The target was a bacterial MoaD/ThiS family protein.

Target sequence: MARVKVKTFSVIRDALGADVVEVEVESPGTVGSVLDALLLKYGTALKEKIWDPEAGEMAPFLMRLNDEIIRSKFDMDRSIQDGDQIAIIFPIGGG

Starting nanobody, numbered sequentially rather than by an antibody scheme: QVQLQESGGGLVQAGGSLRLSCAASGNFLRSNGMGWYRQAPGKEREFVAAIGLFGHTYYADSVKGRFTISRDNAKNTVYLQMNSLKPEDTAVYYCASDPKVYWGQGTQVTVSS

All structures and effects described here were predicted, and none was measured.

## Step 1: S31N and P99D

With S31N in CDR1 and P99D in CDR3, the nanobody was predicted to bind far more tightly than the starting design. Asn31 kept the serine's hydrogen bonds to target Lys47 and Trp51 and also reached target Pro53, lying against it and bonding to its backbone. Pro99 had rested on target Gly43 and Thr44, whereas Asp99 retained the glycine contact and formed a salt bridge with Lys47. Either new interaction could have contributed, and the double mutant became the reference.

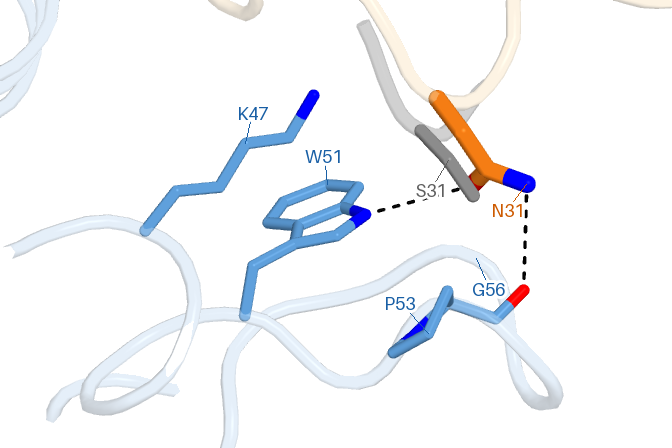
S31N near target Lys47, Trp51 and Pro53, with the old side chain in gray, the new one in orange and target residues in blue. Here and below, any dashes link polar atoms that lie close in one sampled model; the text follows the consensus of the predictions, so the two can differ.

## Step 2: F54L and G55H

The CDR2 mutations F54L and G55H were predicted to be beneficial. Leu54 preserved the phenylalanine's contacts with target Gly32, Asp36, Trp51 and Met58, giving up Leu35 and Met76. His55, like the glycine, bonded to target Asp36 through its backbone. Elsewhere, binder Asp98 gained a salt bridge to target Lys47, while binder His56 lost a hydrogen bond to target Thr30. A smaller hydrophobic side chain apparently sufficed at position 54, although the contacts did not identify the source of the gain. Both mutations were carried forward.

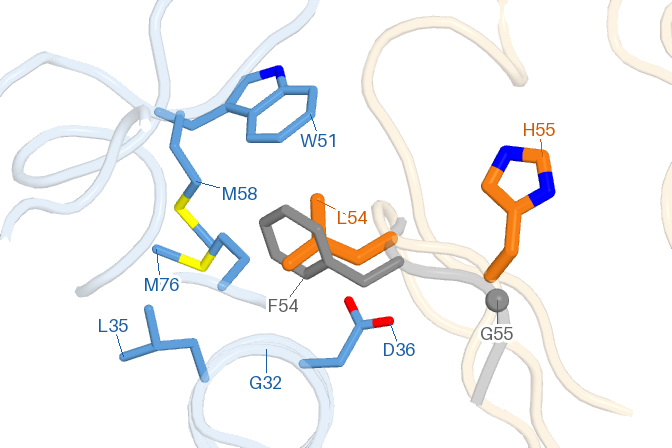
F54L and G55H with target Gly32, Leu35, Asp36, Trp51, Met58 and Met76.

## Step 3: Y58R and D98N

Combining Y58R in CDR2 with D98N in CDR3 was predicted to be neutral. Tyr58 had hydrogen-bonded to the backbone of target Ser33 and Ala37 and leaned on Ala37 and Leu40. Arg58 still reached Leu40 but bonded to the backbone of target Glu24 instead. The uncharged Asn98 stayed against Leu40 and lost the Lys47 salt bridge. The original polar contacts may have been dispensable, or the changes may have offset each other. The reference was unchanged.

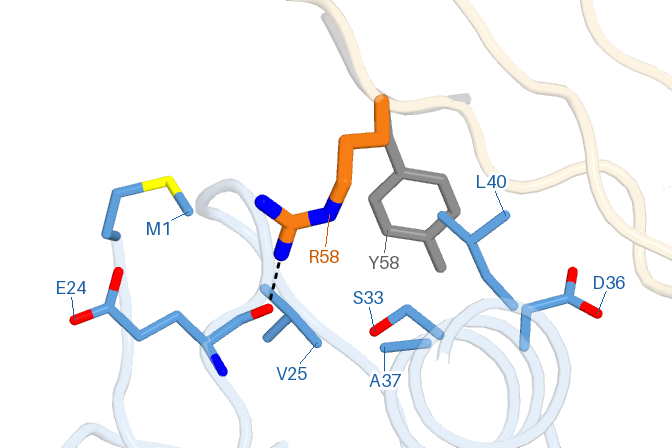
Y58R with target Glu24, Ser33, Asp36, Ala37 and Leu40.

## Step 4: V101P

The single CDR3 mutation V101P ranked higher than the reference. Neither valine nor proline made a persistent contact with the target, so the effect was presumably indirect. Proline restricts backbone rotation and may have steadied the loop carrying binder residues 98 and 99. Pro101 joined the reference.

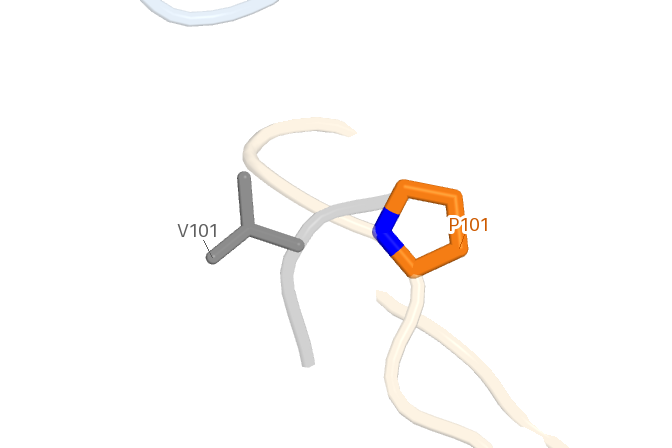
V101P, with the old binder superimposed on the new pose and no target residue close enough to be drawn.

## Step 5: N31R and Y58S

The variant carrying N31R and Y58S was a much poorer predicted binder. Arg31 kept its backbone bond to target Lys47 and still touched Pro53, but lacked the asparagine's hydrogen bonds to Trp51 and the Pro53 backbone. Ser58 made no lasting contact, probably being too short to reach target Asp36, Ala37 and Leu40 as the tyrosine had. A salt bridge gained between binder Asp99 and target Lys47 did not compensate, and the pair was rejected.

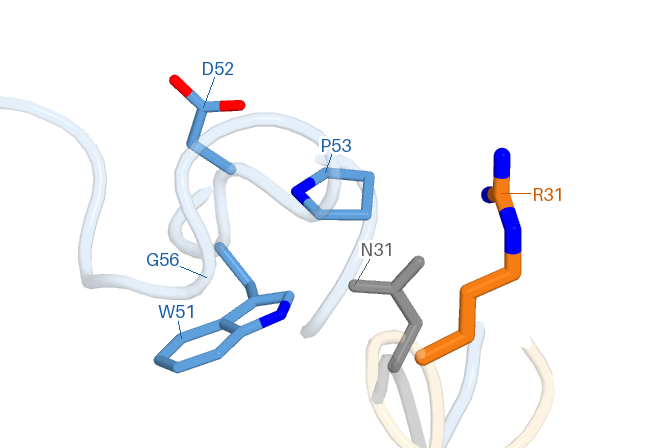
N31R with target Trp51, Asp52, Pro53 and Gly56.

## Step 6: G52D and L54P

G52D and L54P, both in CDR2, ranked far worse, and no reliable complex could be modelled. Binder Gly52 had only grazed target Asp36 and Leu40, so an aspartate there might have crowded the helix and met a like charge. Proline has no backbone NH and could have disrupted the bond from binder residue 54 to Asp36, along with the leucine's hydrophobic contacts. Neither mutation was retained.

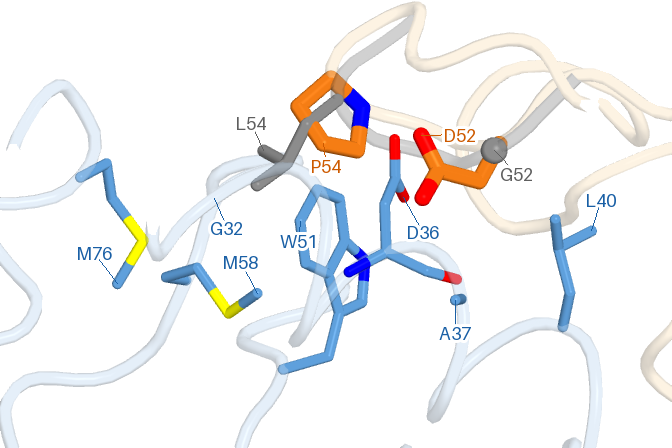
L54P and G52D superimposed on the earlier design's pose, with target Gly32, Asp36, Leu40, Trp51 and Met58.

## Step 7: H55G and P101T

Introducing H55G and P101T gave a design predicted to bind more weakly. Gly55 made the same backbone bond to target Asp36 as the histidine, and Thr101, like the proline, had no stable contact with the target. The contacts therefore left the decline unexplained, though both substitutions could have made their loops more flexible. The reference kept His55 and Pro101.

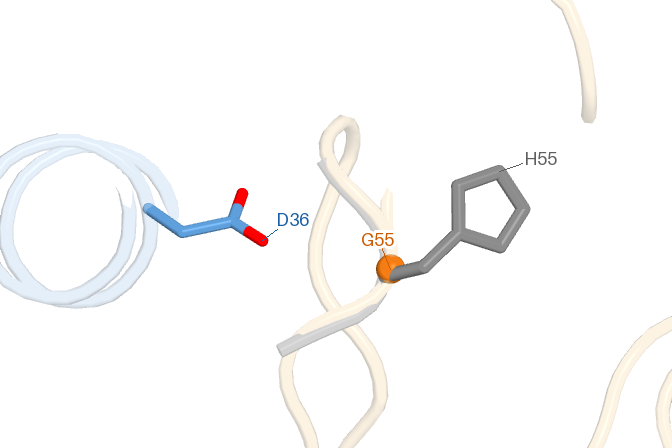
H55G beside target Asp36.

## Step 8: Y58F and D98E

Two conservative mutations, Y58F and D98E, produced a better predicted binder. Without the hydroxyl, Phe58 lost the hydrogen bonds to the backbone of target Ser33 and Ala37, yet its ring still covered Asp36, Ala37 and Leu40. The longer Glu98 reproduced the aspartate's contacts with target Leu40 and Gly43 and its salt bridge to Lys47. Burying one less polar group or easing the salt bridge geometry might have helped, but the effects were not separated. This variant became the reference.

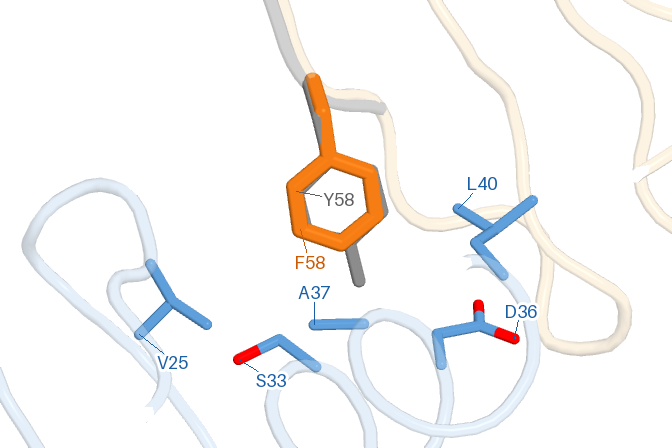
Y58F with target Val25, Ser33, Asp36, Ala37 and Leu40.

## Step 9: L53F and F58G

The pair L53F and F58G was predicted to be strongly deleterious, leaving the binding mode unresolved. Binder Leu53 had nestled against target Lys47 and Trp51 while its backbone bonded to Asp36, and a phenyl ring may have been too bulky there. Glycine at binder position 58 removed the side chain that had covered target Ala37 and Leu40. The variant was discarded.

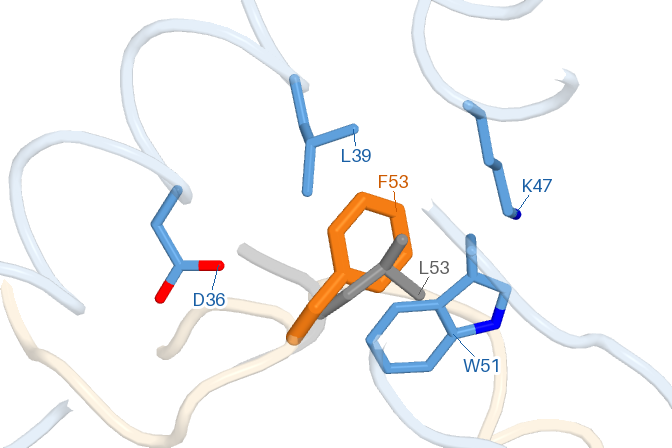
L53F with target Asp36, Leu39, Lys47 and Trp51.

## Step 10: L54N and H56Q

With L54N and H56Q, the design ranked far lower and had no dependable modelled pose. Asparagine put a polar amide where binder Leu54 had met target Gly32, Asp36 and Met58. Binder His56 had lain along target Gly32, Ser33 and Asp36 and bonded to the Ser33 backbone, a fit that the more flexible glutamine may not have reproduced. The reference stood.

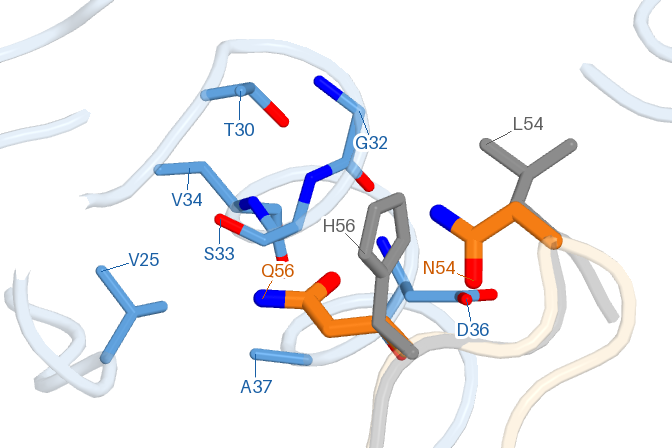
H56Q and L54N superimposed on the earlier design's pose, with target Thr30, Gly32, Ser33 and Asp36.

## Step 11: G52I and L54S

G52I together with L54S was predicted to bind much more weakly, and the nanobody could not be placed with confidence. The branched isoleucine probably needed more room than binder Gly52 had beside target Asp36 and Leu40. Serine, meanwhile, offered little of the nonpolar surface that binder Leu54 had presented to target Met58. Both mutations were dropped.

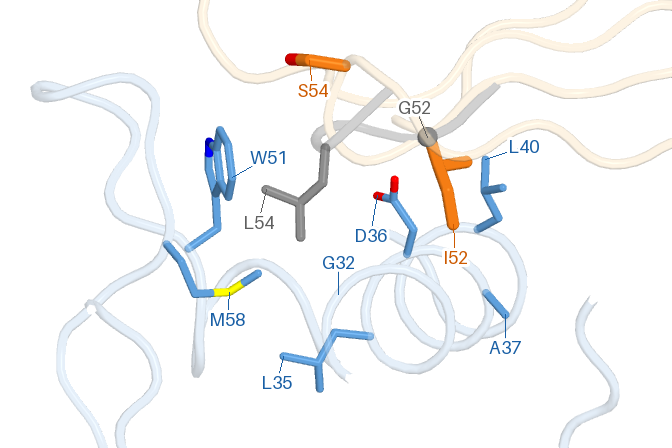
L54S and G52I superimposed on the earlier design's pose, with target Gly32, Asp36, Leu40, Trp51 and Met58.

## Step 12: N31S and F58Y

N31S and F58Y, which restored two starting residues, ranked far worse than the reference. Ser31 held only the backbone bond to target Lys47, losing the links to Trp51 and Pro53. Tyr58 regained its bonds to the backbone of target Ser33 and Ala37 but no longer rested against Asp36. The result was consistent with steps 1 and 8, without isolating either position, and Asn31 and Phe58 were kept.

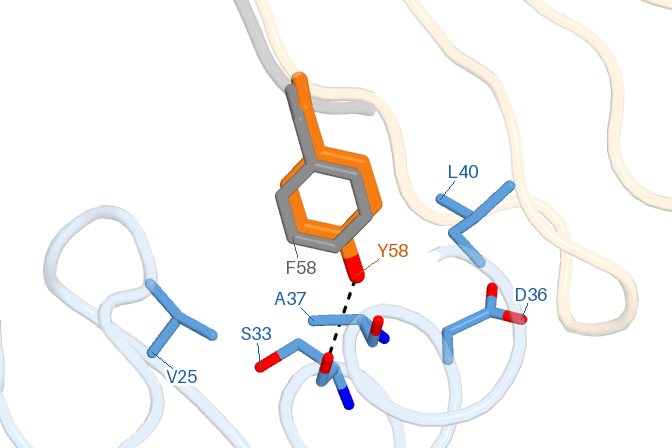
F58Y with target Val25, Ser33, Asp36, Ala37 and Leu40.

## Step 13: H55G and D99P

A poorer predicted binder resulted from H55G and D99P. The backbone bond from binder residue 55 to target Asp36 again survived. Asp99 had touched target Gly43 and Thr44 and hydrogen-bonded to both the side chain and backbone of Thr44, whereas Pro99 touched only Gly43. Binder Glu98 also lost its salt bridge to target Lys47. These CDR3 losses offered a plausible explanation, although Gly55 could have contributed. Neither reversion was adopted.

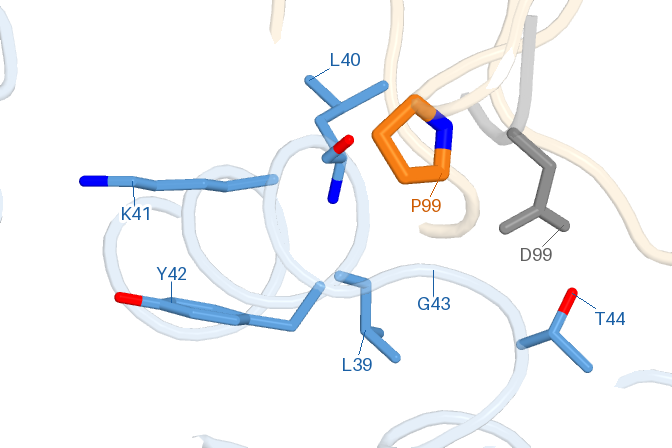
D99P with target Leu40, Gly43 and Thr44.

## Step 14: L54Y and F58W

The larger side chains of L54Y and F58W were predicted to be highly deleterious. Tyr54 kept the leucine's contacts and added target Leu35, Leu39, Ile50, Trp51 and Met76, while Trp58 retained Asp36 and Leu40 but lost Ala37. Binder Arg30, Ala50 and His56 also lost contacts, although binder Asp99 gained a salt bridge to target Lys47. The extra bulk may have shifted the nanobody, or the tyrosine hydroxyl may have been poorly accommodated among nonpolar residues. The reference remained in place.

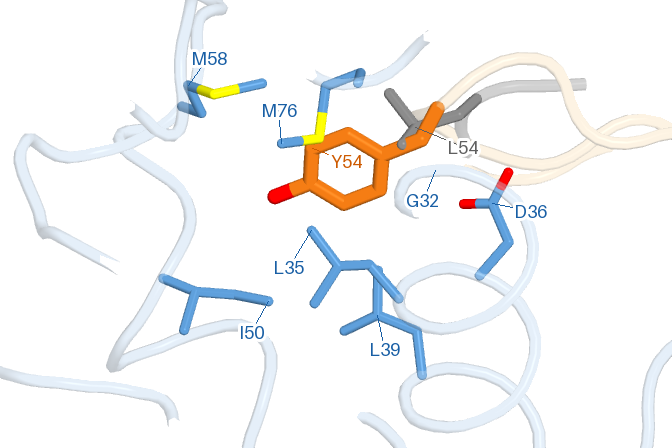
L54Y with target Leu35, Asp36, Leu39, Ile50, Met58 and Met76.

## Step 15: N32D and G33L

In CDR1, N32D and G33L led to a design predicted to bind far more weakly. Binder Asp32 turned a hydrogen bond with target Lys47 into a salt bridge. Leu33 pressed against target Leu39 and Leu40, where the glycine had only brushed Leu40. Binder Asp99 also paired with Lys47 but lost its bond to the target Thr44 backbone. Despite the added contacts, the leucine may have crowded the helix, or too many carboxylates may have gathered around one lysine. The pair was not kept.

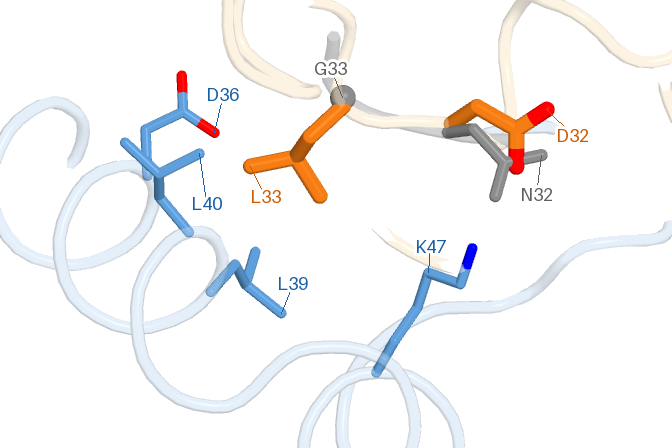
G33L and N32D with target Asp36, Leu39, Leu40 and Lys47.

## Step 16: N31F and H56L

The hydrophobic substitutions N31F and H56L ranked much lower, with no trustworthy model of the complex. Phenylalanine could not supply the side-chain hydrogen bonding available to binder Asn31 near target Trp51 and Pro53. Nor could leucine replace the bond from binder His56 to the target Ser33 backbone. Either loss might have destabilized the interface, and the reference was retained.

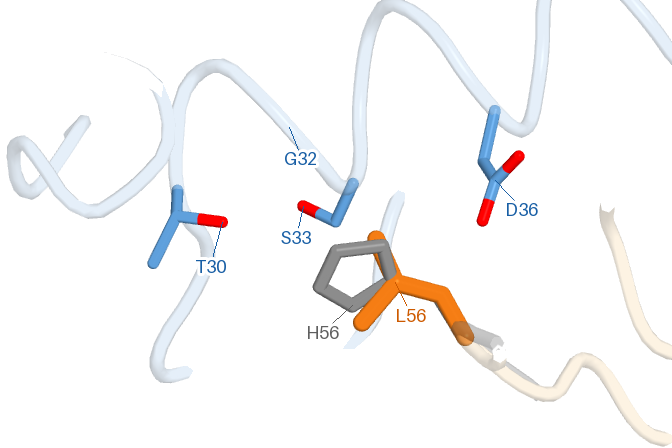
H56L superimposed on the earlier design's pose, with target Thr30, Gly32, Ser33 and Asp36.

## Step 17: G33R

On its own, G33R was predicted to be strongly deleterious. Arg33 made fuller contact with target Leu40 than the glycine had, but binder Glu98 lost its own contact with that residue. Binder Asp99 and Arg30 also lost hydrogen bonds to the backbone of target Thr44 and Glu54, respectively. Together with step 15, this suggested that a large side chain here disturbed neighbouring interactions. Gly33 was kept.

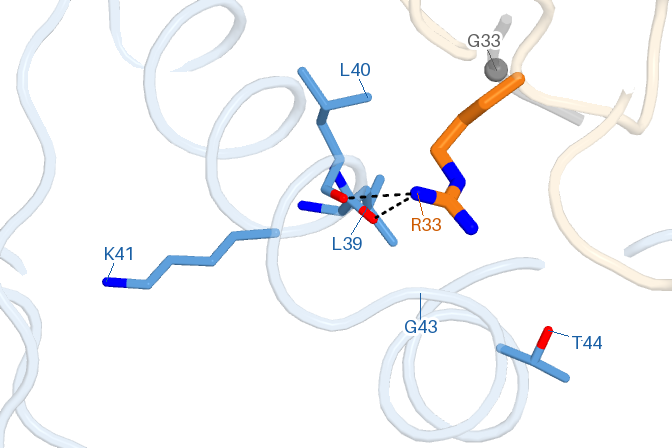
G33R with target Leu39, Leu40, Gly43 and Thr44.

## Step 18: G52R and D99N

The combination of G52R and D99N was a far poorer predicted binder, for which no convincing pose emerged. Arginine might have complemented the charge of target Asp36, but binder position 52 seemed to offer too little space, as with aspartate and isoleucine. Asn99 removed the charge of a residue that had hydrogen-bonded to target Thr44, and its share of the decline was unknown. The variant was rejected.

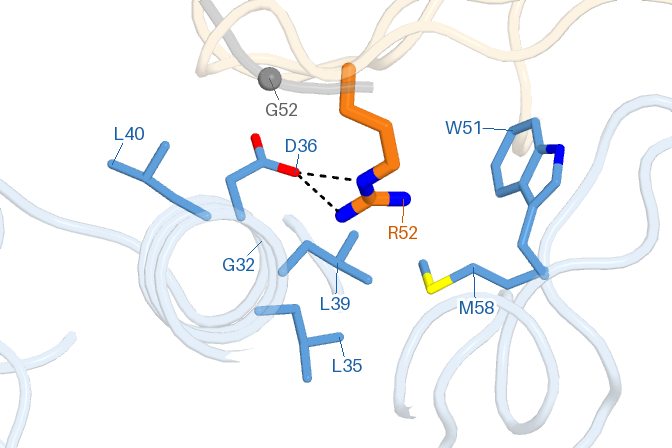
G52R with target Asp36, Leu39, Leu40, Trp51 and Met58.

## Final design and preferences of the target

The best design overall came from step 8 and carried S31N, F54L, G55H, Y58F, D98E, P99D and V101P. It ranked far higher than the starting nanobody, and its interface was predicted with confidence.

Final sequence: QVQLQESGGGLVQAGGSLRLSCAASGNFLRNNGMGWYRQAPGKEREFVAAIGLLHHTFYADSVKGRFTISRDNAKNTVYLQMNSLKPEDTAVYYCASEDKPYWGQGTQVTVSS

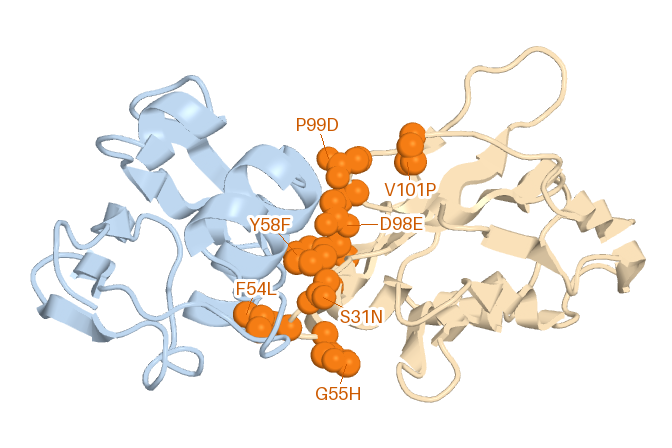
The final complex, with the target in pale blue, the binder in pale orange and side chains differing from the start as orange spheres.

The predictions favored a CDR2 fitted closely to the target helix spanning Gly32 to Leu40, with the backbone of binder residues 53 to 56 bonding to target Asp36. The preferred binder side chains were leucines at 53 and 54, beside target Trp51 and Met58 respectively, histidines at 55 and 56, and phenylalanine at 58 over target Ala37 and Leu40.

Around this core, they favored polar residues: binder Asn31 for target Trp51 and Pro53, Asn32 and Glu98 for target Lys47, and Asp99 for target Thr44. Binder Arg30 bonded to the backbone of target Glu54 and Ala55, and framework Lys64 paired with target Glu26, though neither was varied. Pro101 was beneficial in the predictions without a steady target contact.

The predictions argued against replacing binder Gly33 or Gly52 with bulky residues, placing polar residues or proline at 54, shrinking 58 drastically, or giving up hydrogen bonding at 31 and 56. Most of these preferences rested on paired mutations, as only V101P and G33R were examined alone. Additional contacts did not by themselves make a better predicted binder, particularly when they came at the expense of existing ones.